The target is a DUF2442 domain-containing protein from Bacteroidales.

Target sequence: MLKVTDVEYMGDYSLLCQFSDGKKKYVNLEPLLKYPMFAELKDKSLFTQFGLDGTIFWANGADIAPEFLYDKGTDYPPIAASLACSQGDCPPVSMQGRPQCF

Starting antibody Fv, with each chain numbered sequentially: VH: QVQLKESGPGILQPSQTLSLTCSFSGFSPYELVMLVSWIRQPSGKGLEWLAHISSTDRKLYNPSLKSRLKISKDTSNNQVFLKITSVDTADTATYYCVQQVVDYWGQGTSVTVSS VL: DIVLTQSPGSLAVSLGQRATISCRASESVSSETVSLLHWYQQKPGQPPKLLIYRASDRFSGIPDRFSGSGSRTDFTLTINPVEADDVATYYCQQSKNYPRTFGAGTKLEIK

A model of the two together, with the target as the first chain:
Amino acid sequence: MLKVTDVEYMGDYSLLCQFSDGKKKYVNLEPLLKYPMFAELKDKSLFTQFGLDGTIFWANGADIAPEFLYDKGTDYPPIAASLACSQGDCPPVSMQGRPQCF
Amino acid sequence: QVQLKESGPGILQPSQTLSLTCSFSGFSPYELVMLVSWIRQPSGKGLEWLAHISSTDRKLYNPSLKSRLKISKDTSNNQVFLKITSVDTADTATYYCVQQVVDYWGQGTSVTVSS
Amino acid sequence: DIVLTQSPGSLAVSLGQRATISCRASESVSSETVSLLHWYQQKPGQPPKLLIYRASDRFSGIPDRFSGSGSRTDFTLTINPVEADDVATYYCQQSKNYPRTFGAGTKLEIK
Repeated sequence: MLKVTDVEYMGDYSLLCQFSDGKKKYVNLEPLLKYPMFAELKDKSLFTQFGLDGTIFWANGADIAPEFLYDKGTDYPPIAASLACSQGDCPPVSMQGRPQCF
Repeated sequence: QVQLKESGPGILQPSQTLSLTCSFSGFSPYELVMLVSWIRQPSGKGLEWLAHISSTDRKLYNPSLKSRLKISKDTSNNQVFLKITSVDTADTATYYCVQQVVDYWGQGTSVTVSS
Repeated sequence: DIVLTQSPGSLAVSLGQRATISCRASESVSSETVSLLHWYQQKPGQPPKLLIYRASDRFSGIPDRFSGSGSRTDFTLTINPVEADDVATYYCQQSKNYPRTFGAGTKLEIK
């Protein structure tokens, strides 16, 4: 059975979720805020006070099945982040072996 | 599109156990973010939240009735259940099940505890 | 438990006039940027229907003659102008703490 094993707040309404299969996914939860119960979490002081017990939950009773987070999440680290770091004036691989951007 | 329908015994006697069923229909996506609450209303009176259960089986009870309440679900049949033990006339009410995330209410089921 | 005190208990208003219903909480139901206070309308024989959530946000399909205001402990539902279809009982409800609690209701009538 799929479970969420770790969660990190990534700013705004996004979370980094780790799952029981070892995958990590970046999940933007802003689309849920149109529903009245999740709209209560537009206050980031409430949104960031999530708990973890097999999945993510909040004190107002909202929770999200792990399958939703898994299906809506994107892989982390995204391949595009490596490419974005090499765009513009970024030199070839730096002395530290990584592209230097920003 | 989400619909909820309550069913119950209609009438029961003091000291019996009240068993309520909430049957719901409609397409997910709501089943993955489901929170179903039971709320009751005595005739001509206000509303009292009783309990809720989430899609991941997280449960919470009103502390004032906690020892008498049991909430459960059968996900494969789209049903949520509430039991209230040792009923008395104060438990006479209309009982509603509610999909709390989107605020969809059933029509309610009338329960009378007669002496 | 957070106690919600509504006033008045009942209210008679002429068609086209303004109705104002008050809800006071025994402790703050607000966080930094949201108030967890909601308004419901209930007509006889029907379940409650959500009108306003988070103190001032109209629920889908609710006409703009319904408005809500307030913060922390003091909240107001305003109906302006009142129409015949508005005859109902109105409840405030808080979701800041469990158990979720409701006010005792305000019955609106047309005089």

All structures and effects on binding here are predictions from modelled interfaces, not measurements.

## Variant 1

With the starting design as the template, what do light T33K and H38R do?

Prediction: The pair is expected to be harmless, and the template stays. Light Lys33 keeps the backbone hydrogen bond to target Asp43 but loses threonine's other bond to it. Light Arg38 turns a hydrogen bond with target Glu40 into a salt bridge, so gain and loss may cancel.

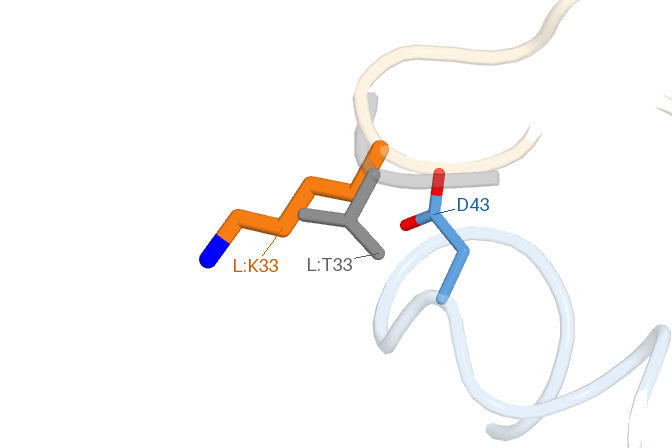
Light T33K beside target Asp43, with the old side chain gray, the new one orange and target residues blue. The close-ups each come from a single predicted structure, whose polar contacts are dashed; only those that persist from model to model count as bonds in the text.

## Variant 2

How do heavy Y30D and light L36H fare?

Prediction: They are predicted to be harmful and are dropped. Light His36 adds hydrogen bonds to target Glu40 and Asp43, but heavy Asp30 gives up tyrosine's packing on target Tyr35. That loss, with two hydrogen bonds broken elsewhere, may outweigh the gain.

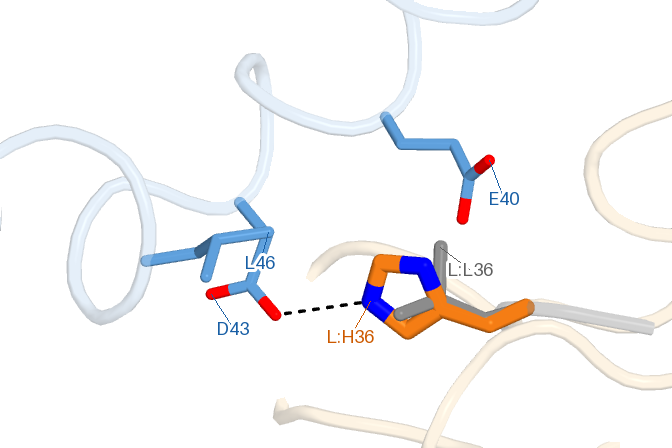
Light L36H with target Glu40, Asp43 and Leu46.

## Variant 3

What about heavy V101L with light S31E?

Prediction: This variant is expected to be very harmful, with no reliable docking. In the template, heavy Val101 nestles against target Tyr35, Met37 and Phe38, where leucine may fit poorly. Light Ser31 hydrogen-bonds to target Asp43, which could repel a glutamate.

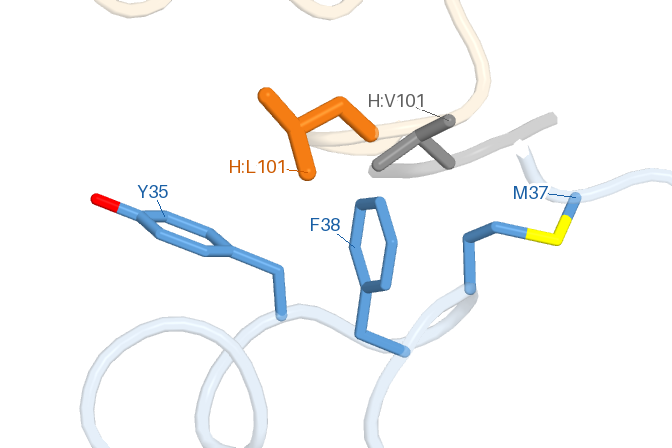
Heavy V101L with target Tyr35, Met37 and Phe38.

## Variant 4

Can the first light loop take E32I and T33N?

Prediction: The modelled effect is severely harmful, leaving the binding position uncertain. Both original residues hold target Asp43 through backbone hydrogen bonds. The replacements might reshape the loop, though the contacts cannot confirm this.

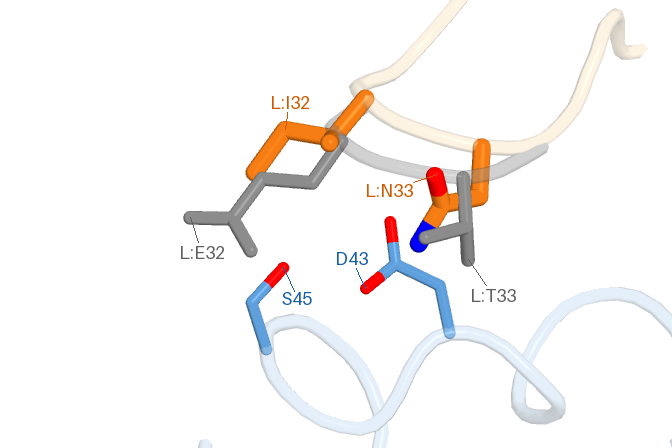
Light E32I and T33N near target Asp43 and Ser45.

## Variant 5

Suppose heavy S54K joins light V34R: what follows?

Prediction: The pair is predicted to be very harmful, and no convincing complex forms. Heavy Ser54 hydrogen-bonds to target Asp63, and light Val34 rests on target Asp43. Positive charges seem suited to these acids, but the long side chains may lack room.

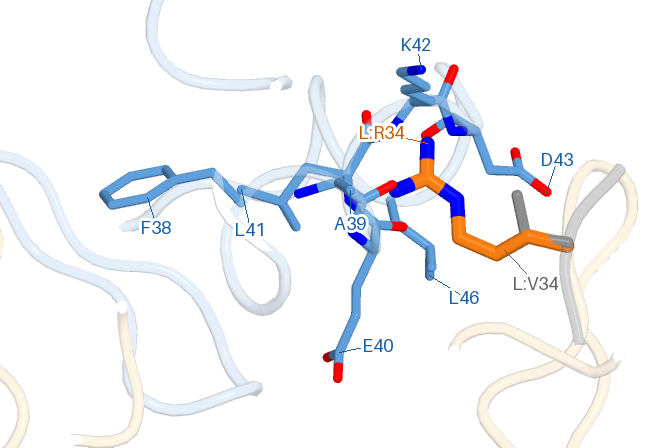
Light V34R, overlaid on the template's pose, with target residues including Glu40, Lys42 and Asp43.

## Variant 6

What comes of heavy V33I and light S35N?

Prediction: Together they are predicted to be helpful and become the template. Heavy Ile33 keeps valine's contacts with target Phe38 and Ile64 and also reaches Tyr35 and Phe68. Fuller hydrophobic packing is the likely reason, since light position 35 makes no lasting target contact before or after, but neither replacement is tested alone.

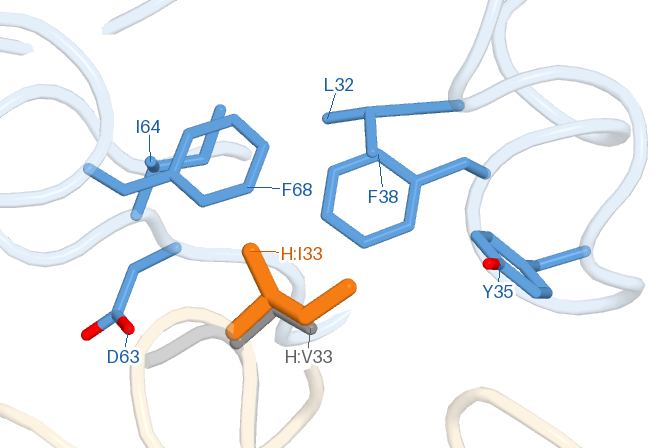
Heavy V33I among target Tyr35, Phe38, Ile64 and Phe68.

## Variant 7

How does the new template respond to light L36K and Y53N?

Prediction: A strongly harmful effect is expected, with no dependable pose. Light Leu36 lies against target Glu40, while the framework's light Tyr53 covers target Pro36 and Ala39. Asparagine probably cannot replace that broad ring, though lysine may share the blame.

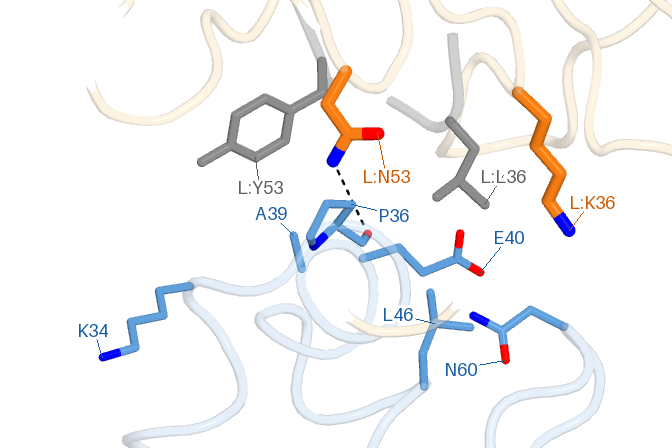
Light Y53N and L36K near target Pro36, Ala39 and Glu40.

## Variant 8

What happens with heavy P29E and S55A?

Prediction: The combination is predicted to be helpful and is carried forward. Heavy Glu29 hydrogen-bonds to target Tyr35, where proline had no stable contact. Heavy Ser55 only grazes target Asp63 and Ala65 in the template, so losing its hydroxyl probably costs little.

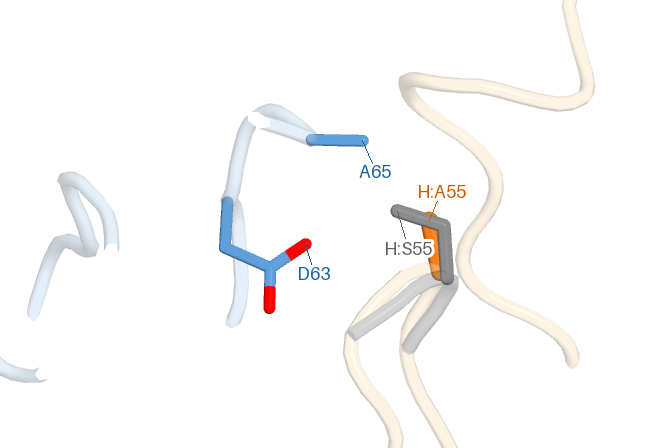
Heavy S55A beside target Asp63 and Ala65.

## Variant 9

Where do light L36M and R100W lead?

Prediction: They are computed to be harmful, so the template stands. Light Met36 keeps contact with target Glu40 and reaches Leu46. Light Trp100, however, loses arginine's hydrogen bond to the target Asn60 backbone, and light His38 lets go of Glu40. The lost polar contacts may matter more.

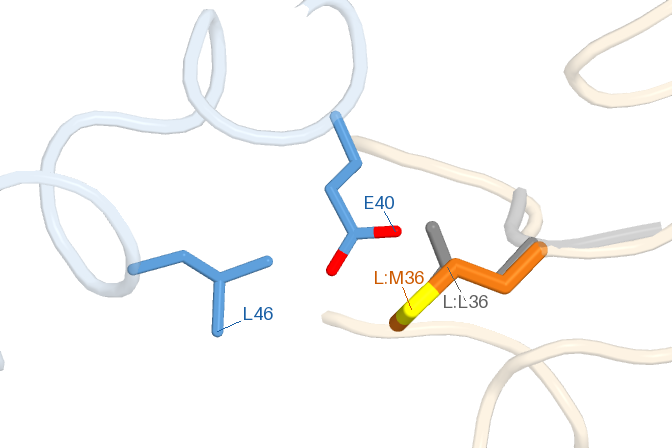
Light L36M with target Glu40 and Leu46.

## Variant 10

What is the effect of heavy Y30G with R58L?

Prediction: This pairing is expected to be highly harmful, and the antibody finds no settled placement. Glycine removes the ring that meets target Tyr35. Leucine cannot reproduce heavy Arg58's salt bridge to target Asp53. Either loss could be responsible.

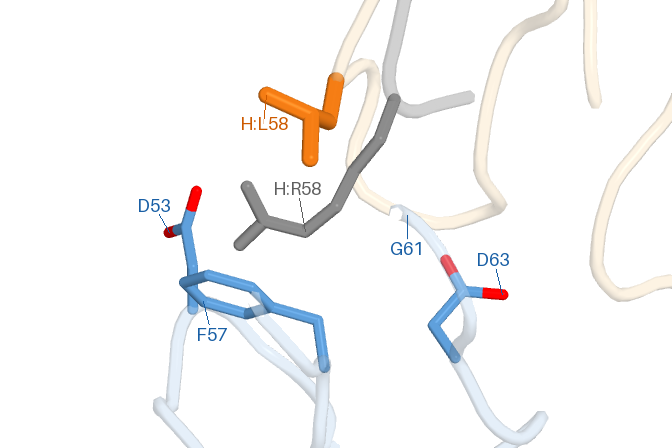
Heavy R58L near target Asp53, Phe57 and Asp63.

## Variant 11

How do heavy S54K and T56V work together?

Prediction: The computed outcome is very harmful, without a trustworthy pose. Heavy Ser54 and Thr56 both hydrogen-bond to target Asp63, and both hydroxyls disappear. Lysine at heavy 54 has now featured in two large setbacks, suggesting that this aspartate prefers compact partners.

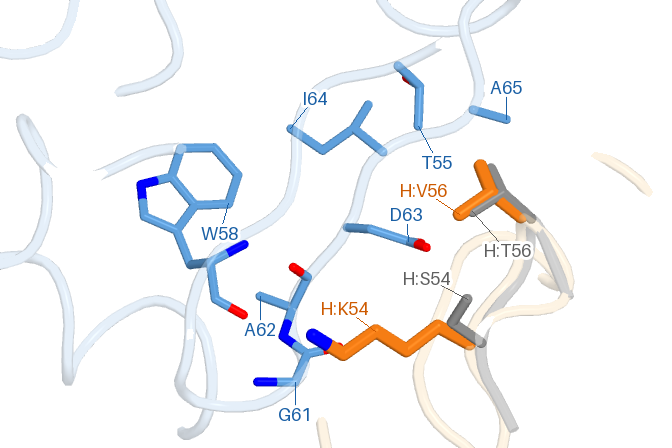
Heavy T56V and S54K, overlaid on the template's pose, around target Thr55, Asp63 and Ala65.

## Variant 12

And heavy R58N with light F59Y?

Prediction: These are predicted to be severely harmful, and the docking is unresolved. Asparagine lacks the charge and reach with which heavy Arg58 engages target Asp53 and Phe57. Light Phe59 touches target Pro36, but the effect of adding its hydroxyl cannot be separated out.

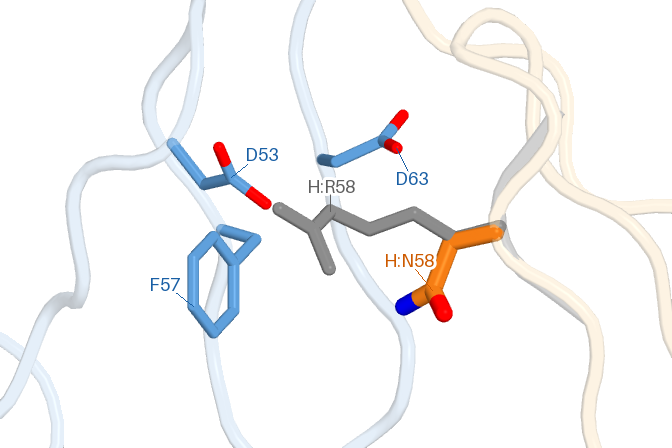
Heavy R58N, overlaid on the template's pose, with target Asp53, Phe57 and Asp63.

## Variant 13

What do heavy R58S and light S95V bring?

Prediction: The variant is expected to be very harmful. Heavy Ser58 loses target Asp53 and Phe57 and merely brushes Asp63. Light Val95 touches target Glu40 without serine's hydrogen bond. Every replacement of heavy Arg58 has accompanied a large drop, implicating its salt bridge, although each had a partner.

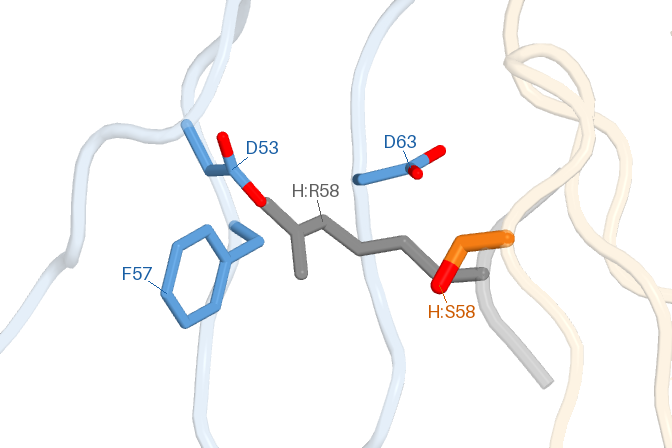
Heavy R58S with target Asp53, Phe57 and Asp63.

## Variant 14

How do heavy L35V and light R54L compare with the template?

Prediction: They are predicted to be helpful, giving a new template. Light Leu54 keeps contact with target Ala39, adds Glu40, and removes a positive charge near target Lys42. Heavy Val35 retains target Met37 but loses Gly61. Relief of repulsion is a plausible explanation, though the credit belongs to the pair.

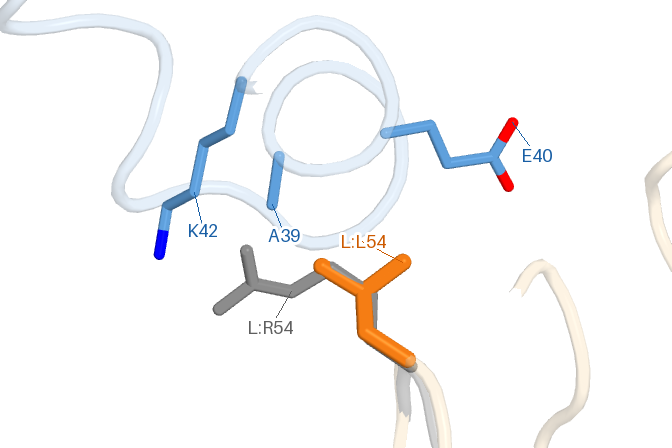
Light R54L beside target Ala39, Glu40 and Lys42.

## Variant 15

What changes with heavy Y30F and light E32S?

Prediction: The expected effect is harmless, and the template is kept. Heavy Phe30 still meets target Tyr35, suggesting that the hydroxyl is dispensable. Light Ser32 preserves the backbone bond to target Asp43 and removes a nearby like charge, but loses contact with target Ser45.

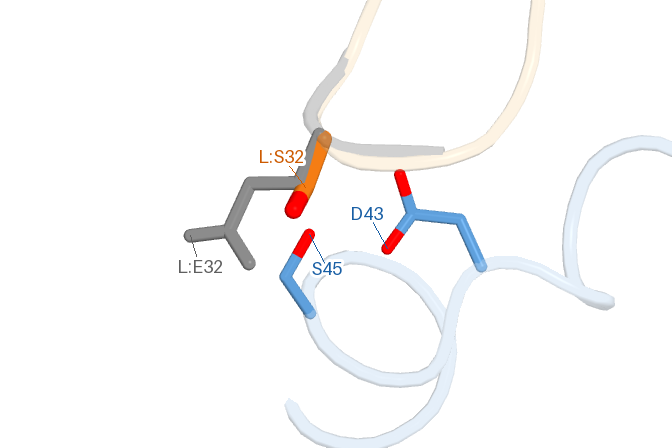
Light E32S with target Asp43 and Ser45.

## Variant 16

What if heavy Y30F comes with heavy L32G?

Prediction: The pair is modelled as harmless and is not adopted. Heavy Phe30 stays against target Tyr35. Heavy Gly32 gives up packing on target Ala65, Glu67 and Phe68, yet keeps the backbone hydrogen bond to Ala65. New backbone bonds from heavy Ala55 and Thr56 to target Asp63 may compensate.

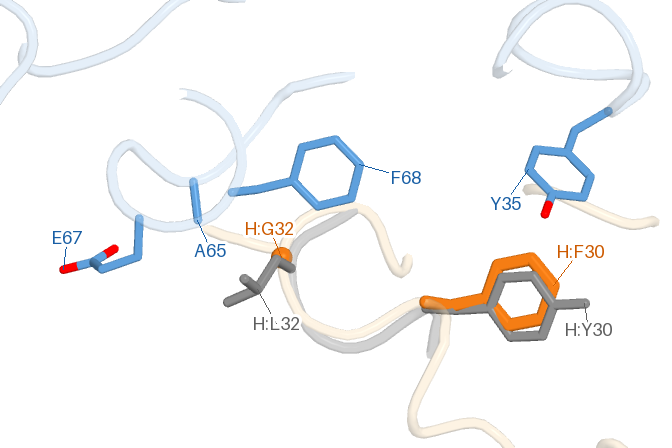
Heavy L32G and Y30F with target Tyr35, Ala65, Glu67 and Phe68.

## Variant 17

How does heavy L32Y fare alongside light E32S?

Prediction: This combination is predicted to be harmless, leaving the template unchanged. Heavy Tyr32 reproduces leucine's contacts, and light Ser32 still holds target Asp43 through the backbone. With glycine and tyrosine both tolerated, heavy position 32 seems to contribute mainly its backbone.

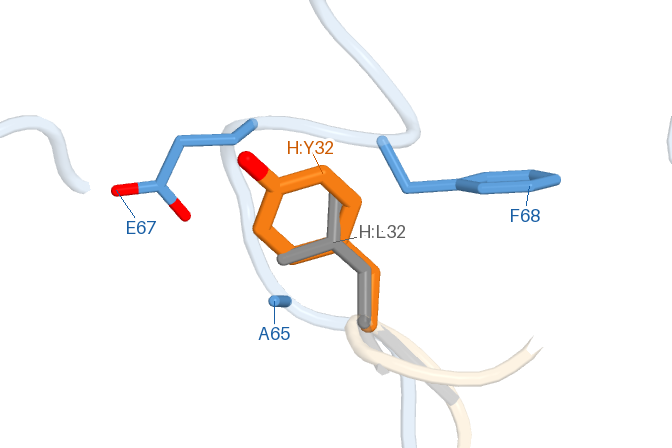
Heavy L32Y against target Ala65, Glu67 and Phe68.

## Variant 18

What results from heavy S54T and light Y98H?

Prediction: The replacements are expected to be harmless, and the template remains. Heavy Thr54 keeps the hydrogen bond to target Asp63 and adds packing. Light His98 and Arg100 lose their hold on target Asn60, which new packing may offset.

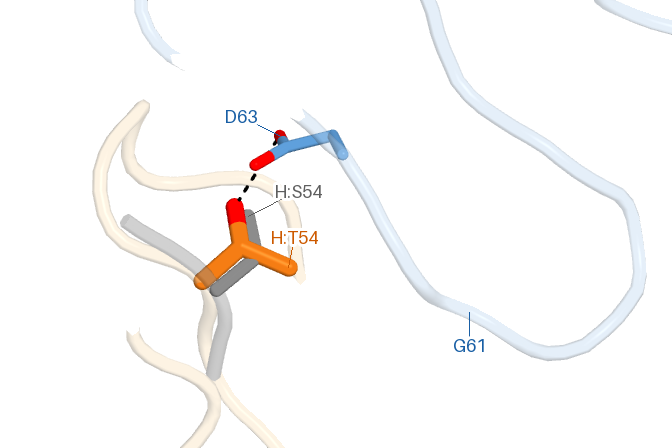
Heavy S54T with target Gly61 and Asp63.

## What the target wants

The best design is variant 14, predicted to bind far better than the start. It carries heavy P29E, V33I, L35V and S55A, with light S35N and R54L.

Final sequence: VH: QVQLKESGPGILQPSQTLSLTCSFSGFSEYELIMVVSWIRQPSGKGLEWLAHISATDRKLYNPSLKSRLKISKDTSNNQVFLKITSVDTADTATYYCVQQVVDYWGQGTSVTVSS VL: DIVLTQSPGSLAVSLGQRATISCRASESVSSETVNLLHWYQQKPGQPPKLLIYLASDRFSGIPDRFSGSGSRTDFTLTINPVEADDVATYYCQQSKNYPRTFGAGTKLEIK

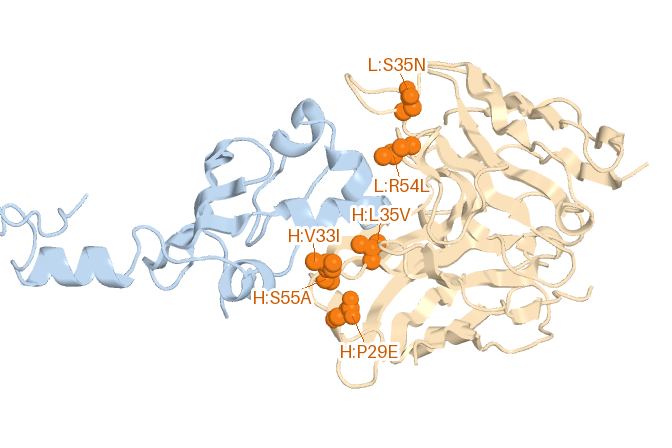
The final complex, with the target pale blue, the binder pale orange and side chains that differ from the start as orange spheres.

The predictions favor close hydrophobic packing around target Tyr35, Met37, Phe38, Ile64 and Phe68, supplied by an aromatic ring at heavy 30, isoleucine at heavy 33 and valine at heavy 101. Light Tyr53 and Phe59 cover target Pro36, and uncharged leucine appears to suit light 54, near target Lys42.

The target's acids appear to need well-placed partners: heavy Arg58 for Asp53, small hydroxyl side chains at heavy 54 and 56 for Asp63, light Ser95 and Arg100 for Glu40, and light Ser31 and the adjoining backbone for Asp43. Heavy 32 tolerates very different side chains while its backbone bonds to target Ala65.

Because replacements come in pairs, these assignments are inferences. They argue against removing heavy Arg58, stripping the rings from heavy 30 or light 53, or adding long basic side chains at heavy 54 or light 34 and 36 simply because an acid is near.